Engineer: An arginine juts from the middle of a helical site on PatD, the heterocyst frequency control protein from Oscillatoriales. The target sequence, possibly one domain of the protein, is: MLPKEHNQRYQKFTQLLNQLQELMAQENLELEKISAMRKEIQQFFEIKIMSLDNLELDLSIVFQIKSYLTEIHKELRLLYVDLIFLQASRNPQTTQKRLATIKDRLKTLIGYCGNILSQTKLTQD

The starting design, a 93-residue minibinder, is: HPEYAIIRRILRKLRKAYRIMKADHRYALTQIAILKEEIANEGSGKIRRELKTELRDWQNEAADFGEALVEFAAEIADQEAELREVIRRVAAQ

Computed backbone of the complex, before any changes:
């Protein structure tokens, strides 16, 4: 039962994450675009997601969303770390390990957003 | 020296991220302490259950940040060692 504003903001956040995922899937990584996209994702989360007012939501949904947002905040911090480690890597083995970690983290982030969005479909009042 | 400048830039980013995550870790530990006190004083079973869920979330976050901070410290140490080696090579020339 997410309001239309909440739904639109989570959909936009998911779109940004998908764009970063696409950049990470490229054969030749565009590190400047990746860094800029990560920063945009972080800013959108802090400004547009964390500012959402949940007062009109069912209490059980609020607690579920709060739990997902705590996880998303952690994963975004670790994503920033992984991207720094990727820039610091000096050999192919380390680079591939960091790429795999980043891809898994993006998949996890997108999954959390999907779970939030799918909760609204189950409560169509 | 390009190698020197690259390593210093990476170290600056790592140290900044370390400070941010260390603050996040400390915040999580503070929330755990607050929630334990709130749970101890909460008489409503429904509210107590929700507080215990929140406590578990923060305990998981604190553990994950703690593990990440260990990896951070190791990477910073590795980059610092590389920087010292670069300085030694340059000074020997």
């Amino acid at each position: 039962m997410l309001p239309k504003e909440h739904n639109q903001r989570y959909q936009k956040f998911t779109q940004l994450l998908n764009q970063l995922q696409e950049l990470m899937a490229q054969e030749n990584l565009e590190l400047e675009k990746i860094s800029a996209m990560r920063k945009e994702i972080q800013q959108f989360f802090e400004i547009k997601i964390m500012s959402l007012d949940n007062l009109e939501l069912d209490l059980s949904i609020v607690f579920q969303i709060k739990s997902y947002l705590t996880e998303i905040h952690k994963e975004l911090r670790l994503l920033y770390v992984d991207l720094i480690f990727l820039q610091a890597s000096r050999n192919p083995q380390t680079t591939q390990k960091r790429l795999a970690t980043i891809k898994d983290r993006l998949k996890t982030l997108i999954g959390y957003c999907g779970n939030i969005l799918s909760q609204t479909k189950l409560t169509q009042d | 020296h390009p190698e020197y400048a690259i390593i210093r830039r990476i170290l600056r980013k790592l140290r900044k991220a370390y400070r941010i995550m260390k603050a996040d870790h400390r915040y999580a530990l503070t929330q755990i302490a607050i929630l334990k006190e709130e749970i101890a004083n909460e008489g409503s079973g429904k509210i107590r259950r929700e507080l215990k869920t929140e406590l578990r979330d923060w305990q998981n976050e604190a553990a994950d940040f703690g593990e990440a901070l260990v990896e951070f410290a190791a990477e910073i140490a590795d980059q610092e060692a590389e920087l010292r080696e670069v300085i030694r090579r340059v000074a020997a020339q």

How do they meet?

Analyst: The binder's first two helices lie along the site. That arginine, the target's Arg77, has charged Lys66, Glu71 and Lys74 to one side and hydrophobic Val81, Ile84 and Phe85 to the other. Every structure and outcome here is a computed prediction, untested by experiment.

Engineer: Does E50D, in the binder's second helix, damage binding?

Analyst: It doesn't; predicted binding is stable. The shorter acid rests against the target's Phe63, as glutamate does. The starting design remains the template, the best design so far, on which each mutant is built.

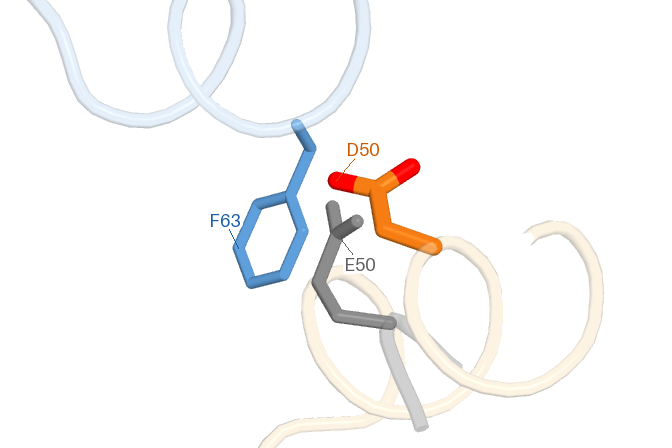
E50D beside the target's Phe63, with the old side chain gray, the new one orange and target residues blue. Dashes in these pictures mark polar contacts in a single prediction; only those that persist from model to model count as bonds in the text.

Engineer: Do E54Q and L-for-E at position 71, written E71L, together improve affinity?

Analyst: Yes, predicted affinity improves, and both second-helix swaps enter the template. Gln54 still touches the target's Lys66 but loses the salt bridge. Leu71 gives up a salt bridge to the target's Arg98 and only grazes its Phe85. Meanwhile, the binder's Phe65 gains contact with the target's Arg77 and Leu78. That packing may outweigh the lost charge pairs, but neither swap can be credited alone.

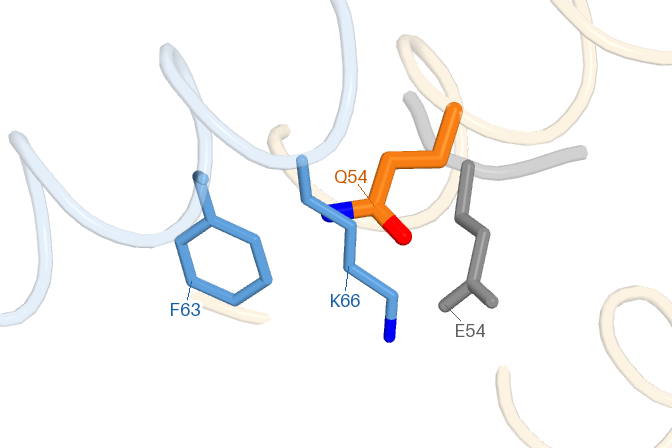
E54Q with the target's Phe63 and Lys66.

Engineer: Does D57V, in the same helix, tend to improve or spoil binding?

Analyst: It tends to improve it in the model, so it is kept. Asp57 hydrogen-bonds to the target's Ser67 but sits near its negative Glu71. Valine instead packs against the target's Thr70 and Glu71, probably relieving repulsion.

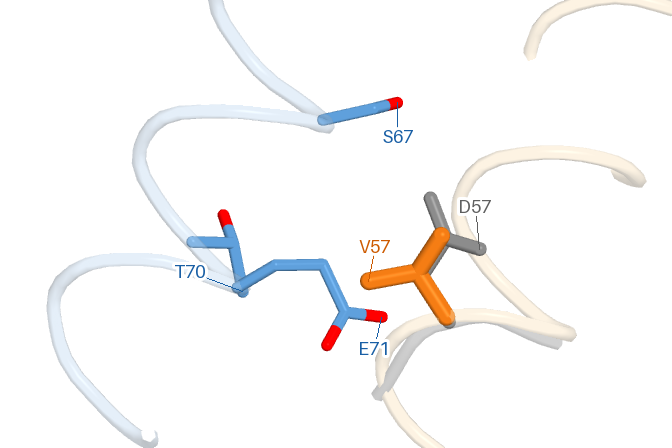
D57V with the target's Ser67, Thr70 and Glu71.

Engineer: Is F72D, farther along, deleterious?

Analyst: No, it is predicted to be neutral, and the template stands. Phe72 lies against the target's Val81 and Phe85. Aspartate loses Val81 but forms a salt bridge with the target's Arg98, which may compensate.

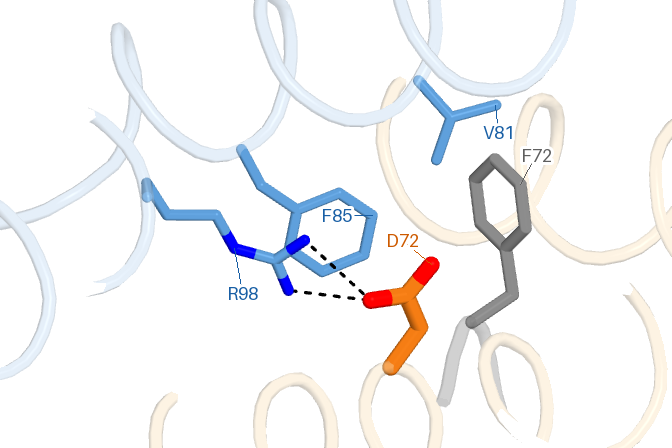
F72D with the target's Val81, Phe85 and Arg98.

Engineer: Assess whether I6F with E50H damages binding.

Analyst: It doesn't; modelled binding improves, and both carry forward. In the first helix, Phe6 brushes the target's Gln87, whereas isoleucine has no lasting contact. His50 keeps the contact with the target's Phe63 and adds its Ser60. The broader contact may help, though the swaps' shares can't be separated.

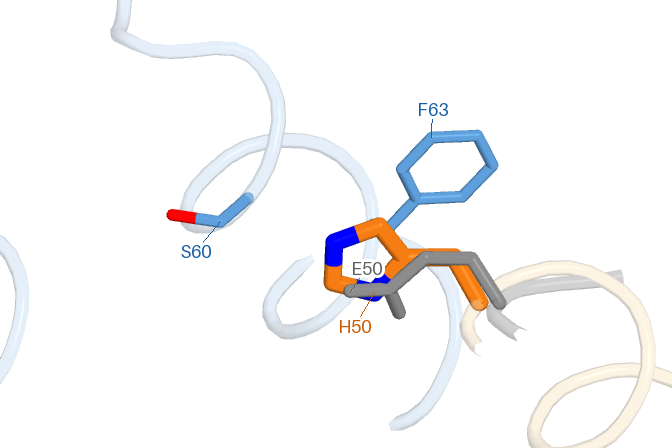
E50H with the target's Ser60 and Phe63.

Engineer: Does D24S, in the first helix, improve affinity?

Analyst: No, predicted affinity drops, so Asp24 stays. Its salt bridge to the target's Arg77 gives way to a hydrogen bond and packing, and the binder's Ile20 loses touch with that arginine. A neutral hydroxyl seems a poor substitute for the charge.

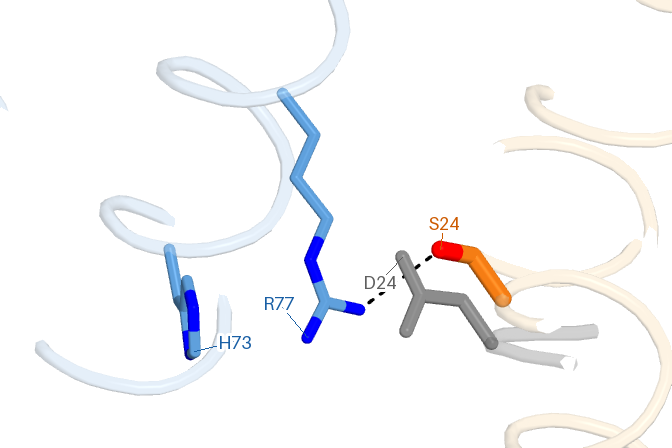
D24S with the target's His73 and Arg77.

Engineer: Does Q54N with L71W tend to improve or spoil binding?

Analyst: It tends to spoil predicted binding, and neither swap is kept. Gln54 lies against the target's Phe63 and Lys66, while the shorter asparagine only skims its Ser67. Trp71 loses even leucine's light touch on the target's Phe85. Either loss could be responsible.

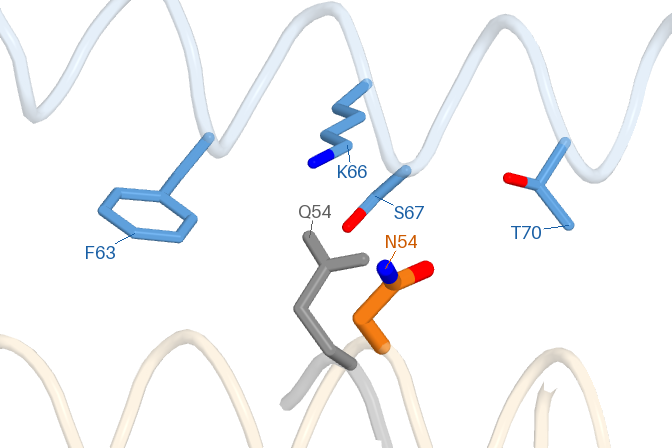
Q54N with the target's Phe63, Lys66, Ser67 and Thr70.

Engineer: Is D24E deleterious?

Analyst: No, it is computed as neutral. Glutamate preserves the salt bridge to the target's Arg77 and also hydrogen-bonds to its His73. The charge appears to matter more than the extra reach, and the template keeps aspartate.

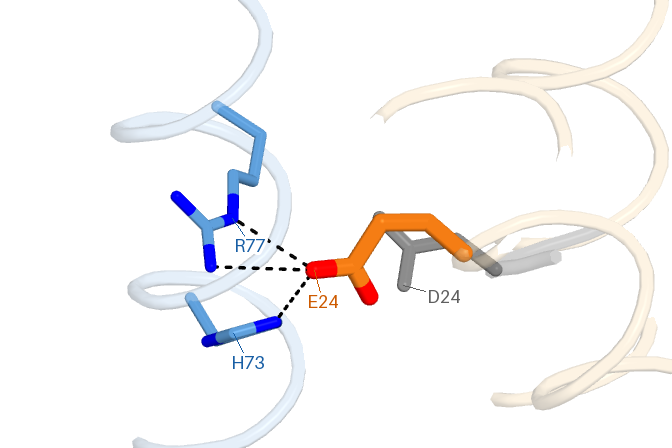
D24E with the target's His73 and Arg77.

Engineer: Does M21I, a helical turn away, damage binding?

Analyst: It doesn't; predicted binding improves, and Ile21 joins the template. Methionine touches the target's Leu78, whereas isoleucine meets its Arg77 and Val81. The binder's Ile10 and Ala17 also pick up the target's Ala88 and Tyr80, respectively. The compact, branched side chain may seat the first helix better.

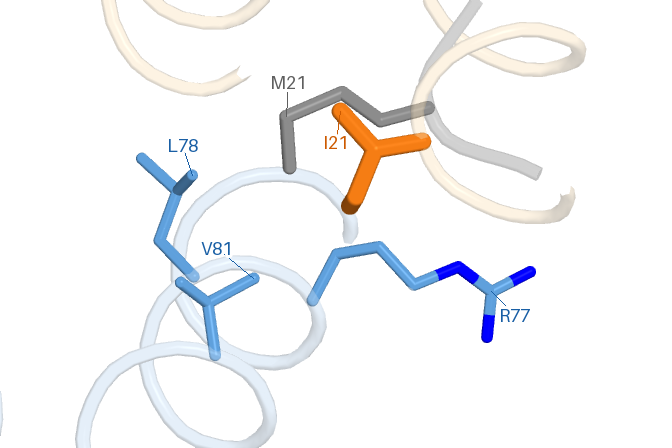
M21I with the target's Arg77, Leu78 and Val81.

Engineer: Does L14W with L71Y improve affinity?

Analyst: No, predicted affinity drops sharply, and the mutant is set aside. In the first helix, Trp14 retains the target's Ile84 and Phe85 and adds its Ala88. Tyr71 stays on Phe85 and hydrogen-bonds to the target's Arg98. However, the binder's Ile10 loses the target's Gln87 and Ala88, and the binder's Gln79 loses a hydrogen bond to the target's Arg90. Either larger ring might be crowding its neighbours away.

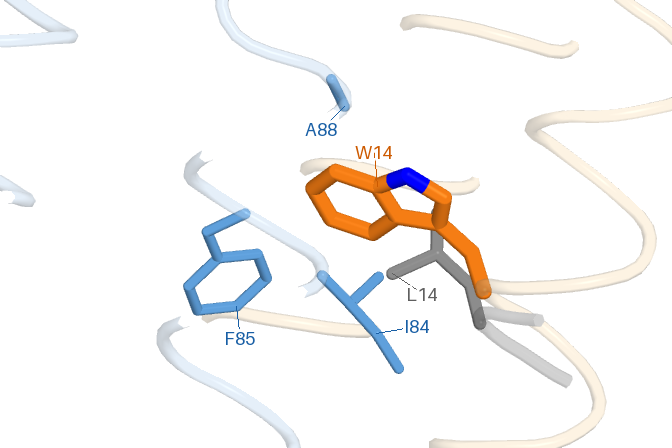
L14W with the target's Ile84, Phe85 and Ala88.

Engineer: Does I21F with Q54E tend to improve or spoil binding?

Analyst: It spoils it badly in the model, so the template holds. Phe21 adds the target's Leu78, but the binder's Ala17 and Ile20 come away from the target's Tyr80 and Arg77. Glu54 restores the salt bridge to the target's Lys66 while losing its Phe63. Bulk at 21 is a plausible cause, though this pair can't isolate it.

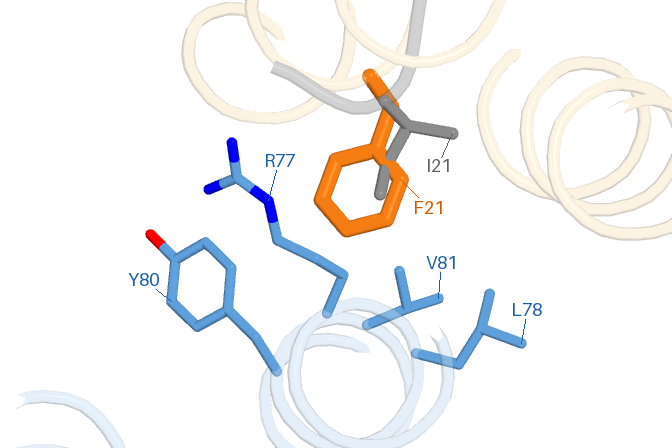
I21F with the target's Arg77, Leu78, Tyr80 and Val81.

Engineer: Is D24T deleterious?

Analyst: Yes, it is predicted to be severely deleterious, and Asp24 stays. Threonine hardly reaches the target's Arg77 and cannot form the salt bridge. With serine also worse and glutamate tolerated, this position seems to need an acid.

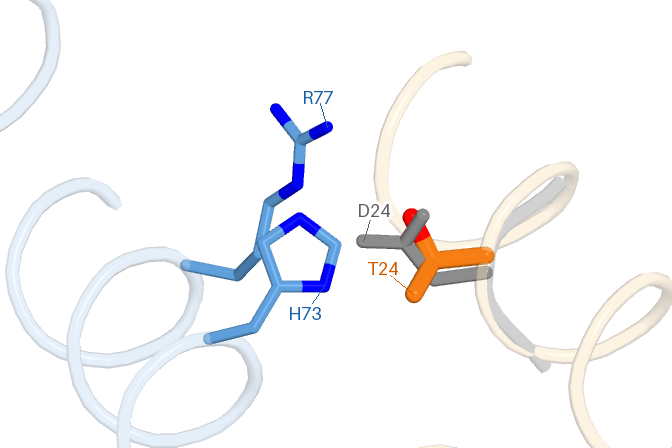
D24T with the target's His73 and Arg77.

Engineer: Assess whether V57E damages binding.

Analyst: It does; modelled binding suffers greatly, so valine remains. Glutamate trades packing against the target's Thr70 and Glu71 for a hydrogen bond to its Ser67. Both acids make that bond and trail valine, suggesting that uncharged packing is worth more here.

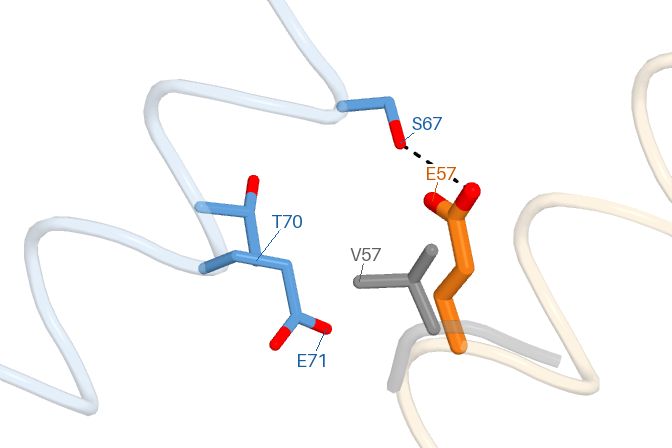
V57E with the target's Ser67, Thr70 and Glu71.

Engineer: Does W58R, next door, improve affinity?

Analyst: Yes, predicted affinity improves, and Arg58 enters the template. Both side chains touch the target's Thr70, so the local contact doesn't explain it. The benefit may be indirect: the binder's Ile47 now meets the target's Leu59, the binder's His50 hydrogen-bonds to the target's Ser60, and the binder's Glu61 no longer sits near the target's like-charged Glu71.

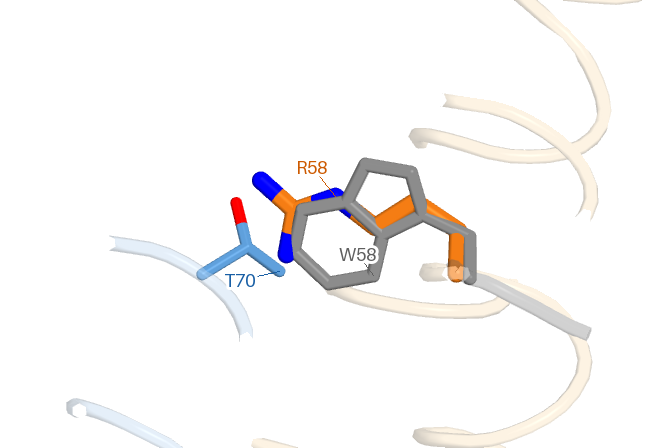
W58R with the target's Thr70.

Engineer: Does K13M with I47V tend to improve or spoil binding?

Analyst: It seems to do neither in the predictions, and the template is unchanged. In the first helix, Met13 stays against the target's Ile84 but lacks lysine's hydrogen bond to its Gln87. In the second, Val47 leaves the target's Leu59 and grazes its Phe63. Neither lost contact looks essential.

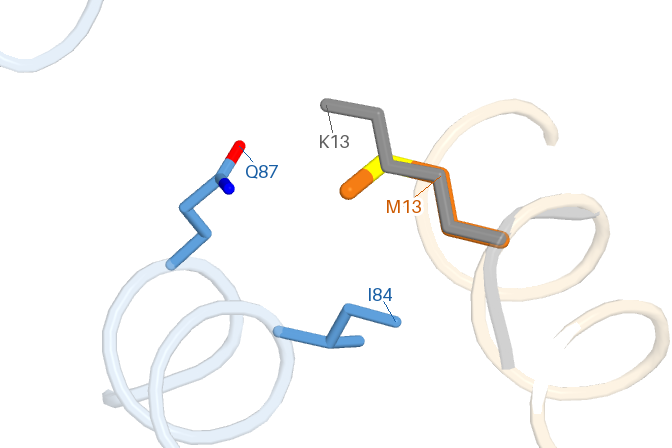
K13M with the target's Ile84 and Gln87.

Engineer: Is F65K, in the second helix, deleterious?

Analyst: Yes, strongly so by prediction, and Phe65 is retained. Its ring lies against the target's Lys74, Arg77 and Leu78. Lysine would put a positive charge among positive neighbours, a likely problem, but the model can't place this mutant reliably, so its contacts are unknown.

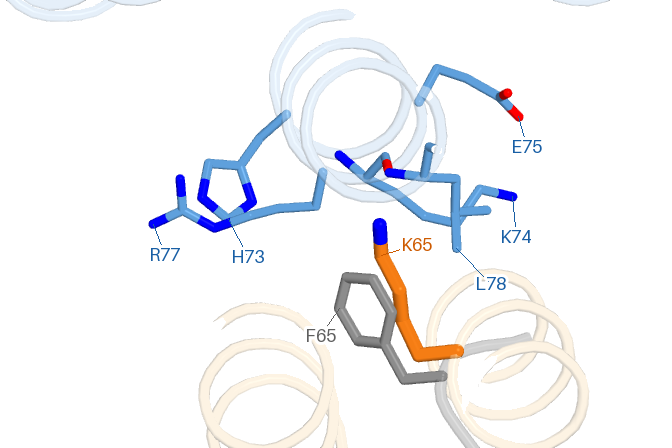
F65K laid onto the earlier design's pose, with the target's His73, Lys74, Glu75, Arg77 and Leu78.

Engineer: Does Y4I damage binding?

Analyst: It doesn't; computed binding is stable. Neither side chain, early in the first helix, keeps contact with the target. The template retains tyrosine.

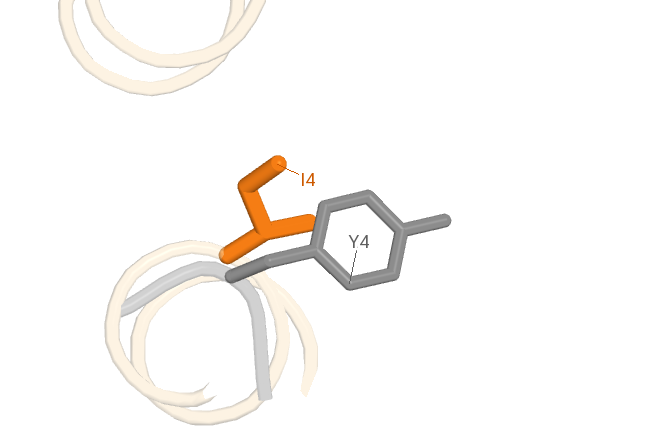
Y4I, with no target residue close enough to be drawn.

Engineer: Does Q54N alone improve affinity?

Analyst: No, predicted affinity is steady, and Gln54 stays. Asparagine exchanges the target's Phe63 and Lys66 for a hydrogen bond to its Ser67, while the binder's Leu51 picks up Phe63. This points toward L71W as the trouble in the earlier pair, although the template has changed since.

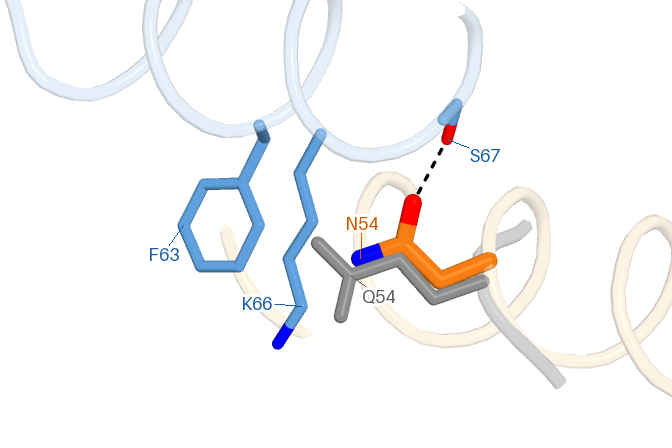
Q54N with the target's Phe63, Lys66 and Ser67.

Engineer: Which design ranks best overall?

Analyst: The one carrying I6F, M21I, E50H, E54Q, D57V, W58R and E71L. It is predicted to bind far better than the start, with a confidently modelled interface. Its sequence is: HPEYAFIRRILRKLRKAYRIIKADHRYALTQIAILKEEIANEGSGKIRRHLKTQLRVRQNEAADFGEALVLFAAEIADQEAELREVIRRVAAQ

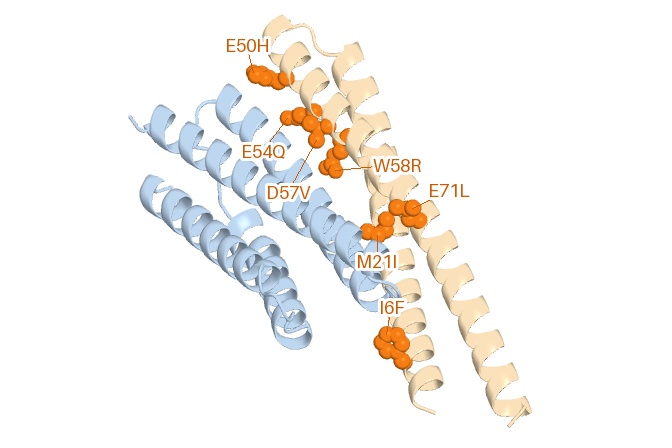
The final complex, with the target pale blue, the binder pale orange and side chains that differ from the start as orange spheres.

Engineer: What does this target want from a binder?

Analyst: Around the target's Arg77, the predictions favor an acid at binder position 24, a compact branched hydrophobe at 21 and phenylalanine at 65. Facing the target's Thr70 and Glu71, they favor valine at 57, with arginine over tryptophan at 58. The binder's His50 and Gln54 cover the target's Phe63, though each wins only as part of a pair. The binder's Leu14, Leu71 and Phe72 cover the target's Phe85, with aspartate tolerated at 72.

The predictions argue against small neutral hydroxyls at 24, acids at 57 and lysine at 65. Aromatic rings at 14, 21 and 71 also look risky, though that evidence comes only from paired swaps.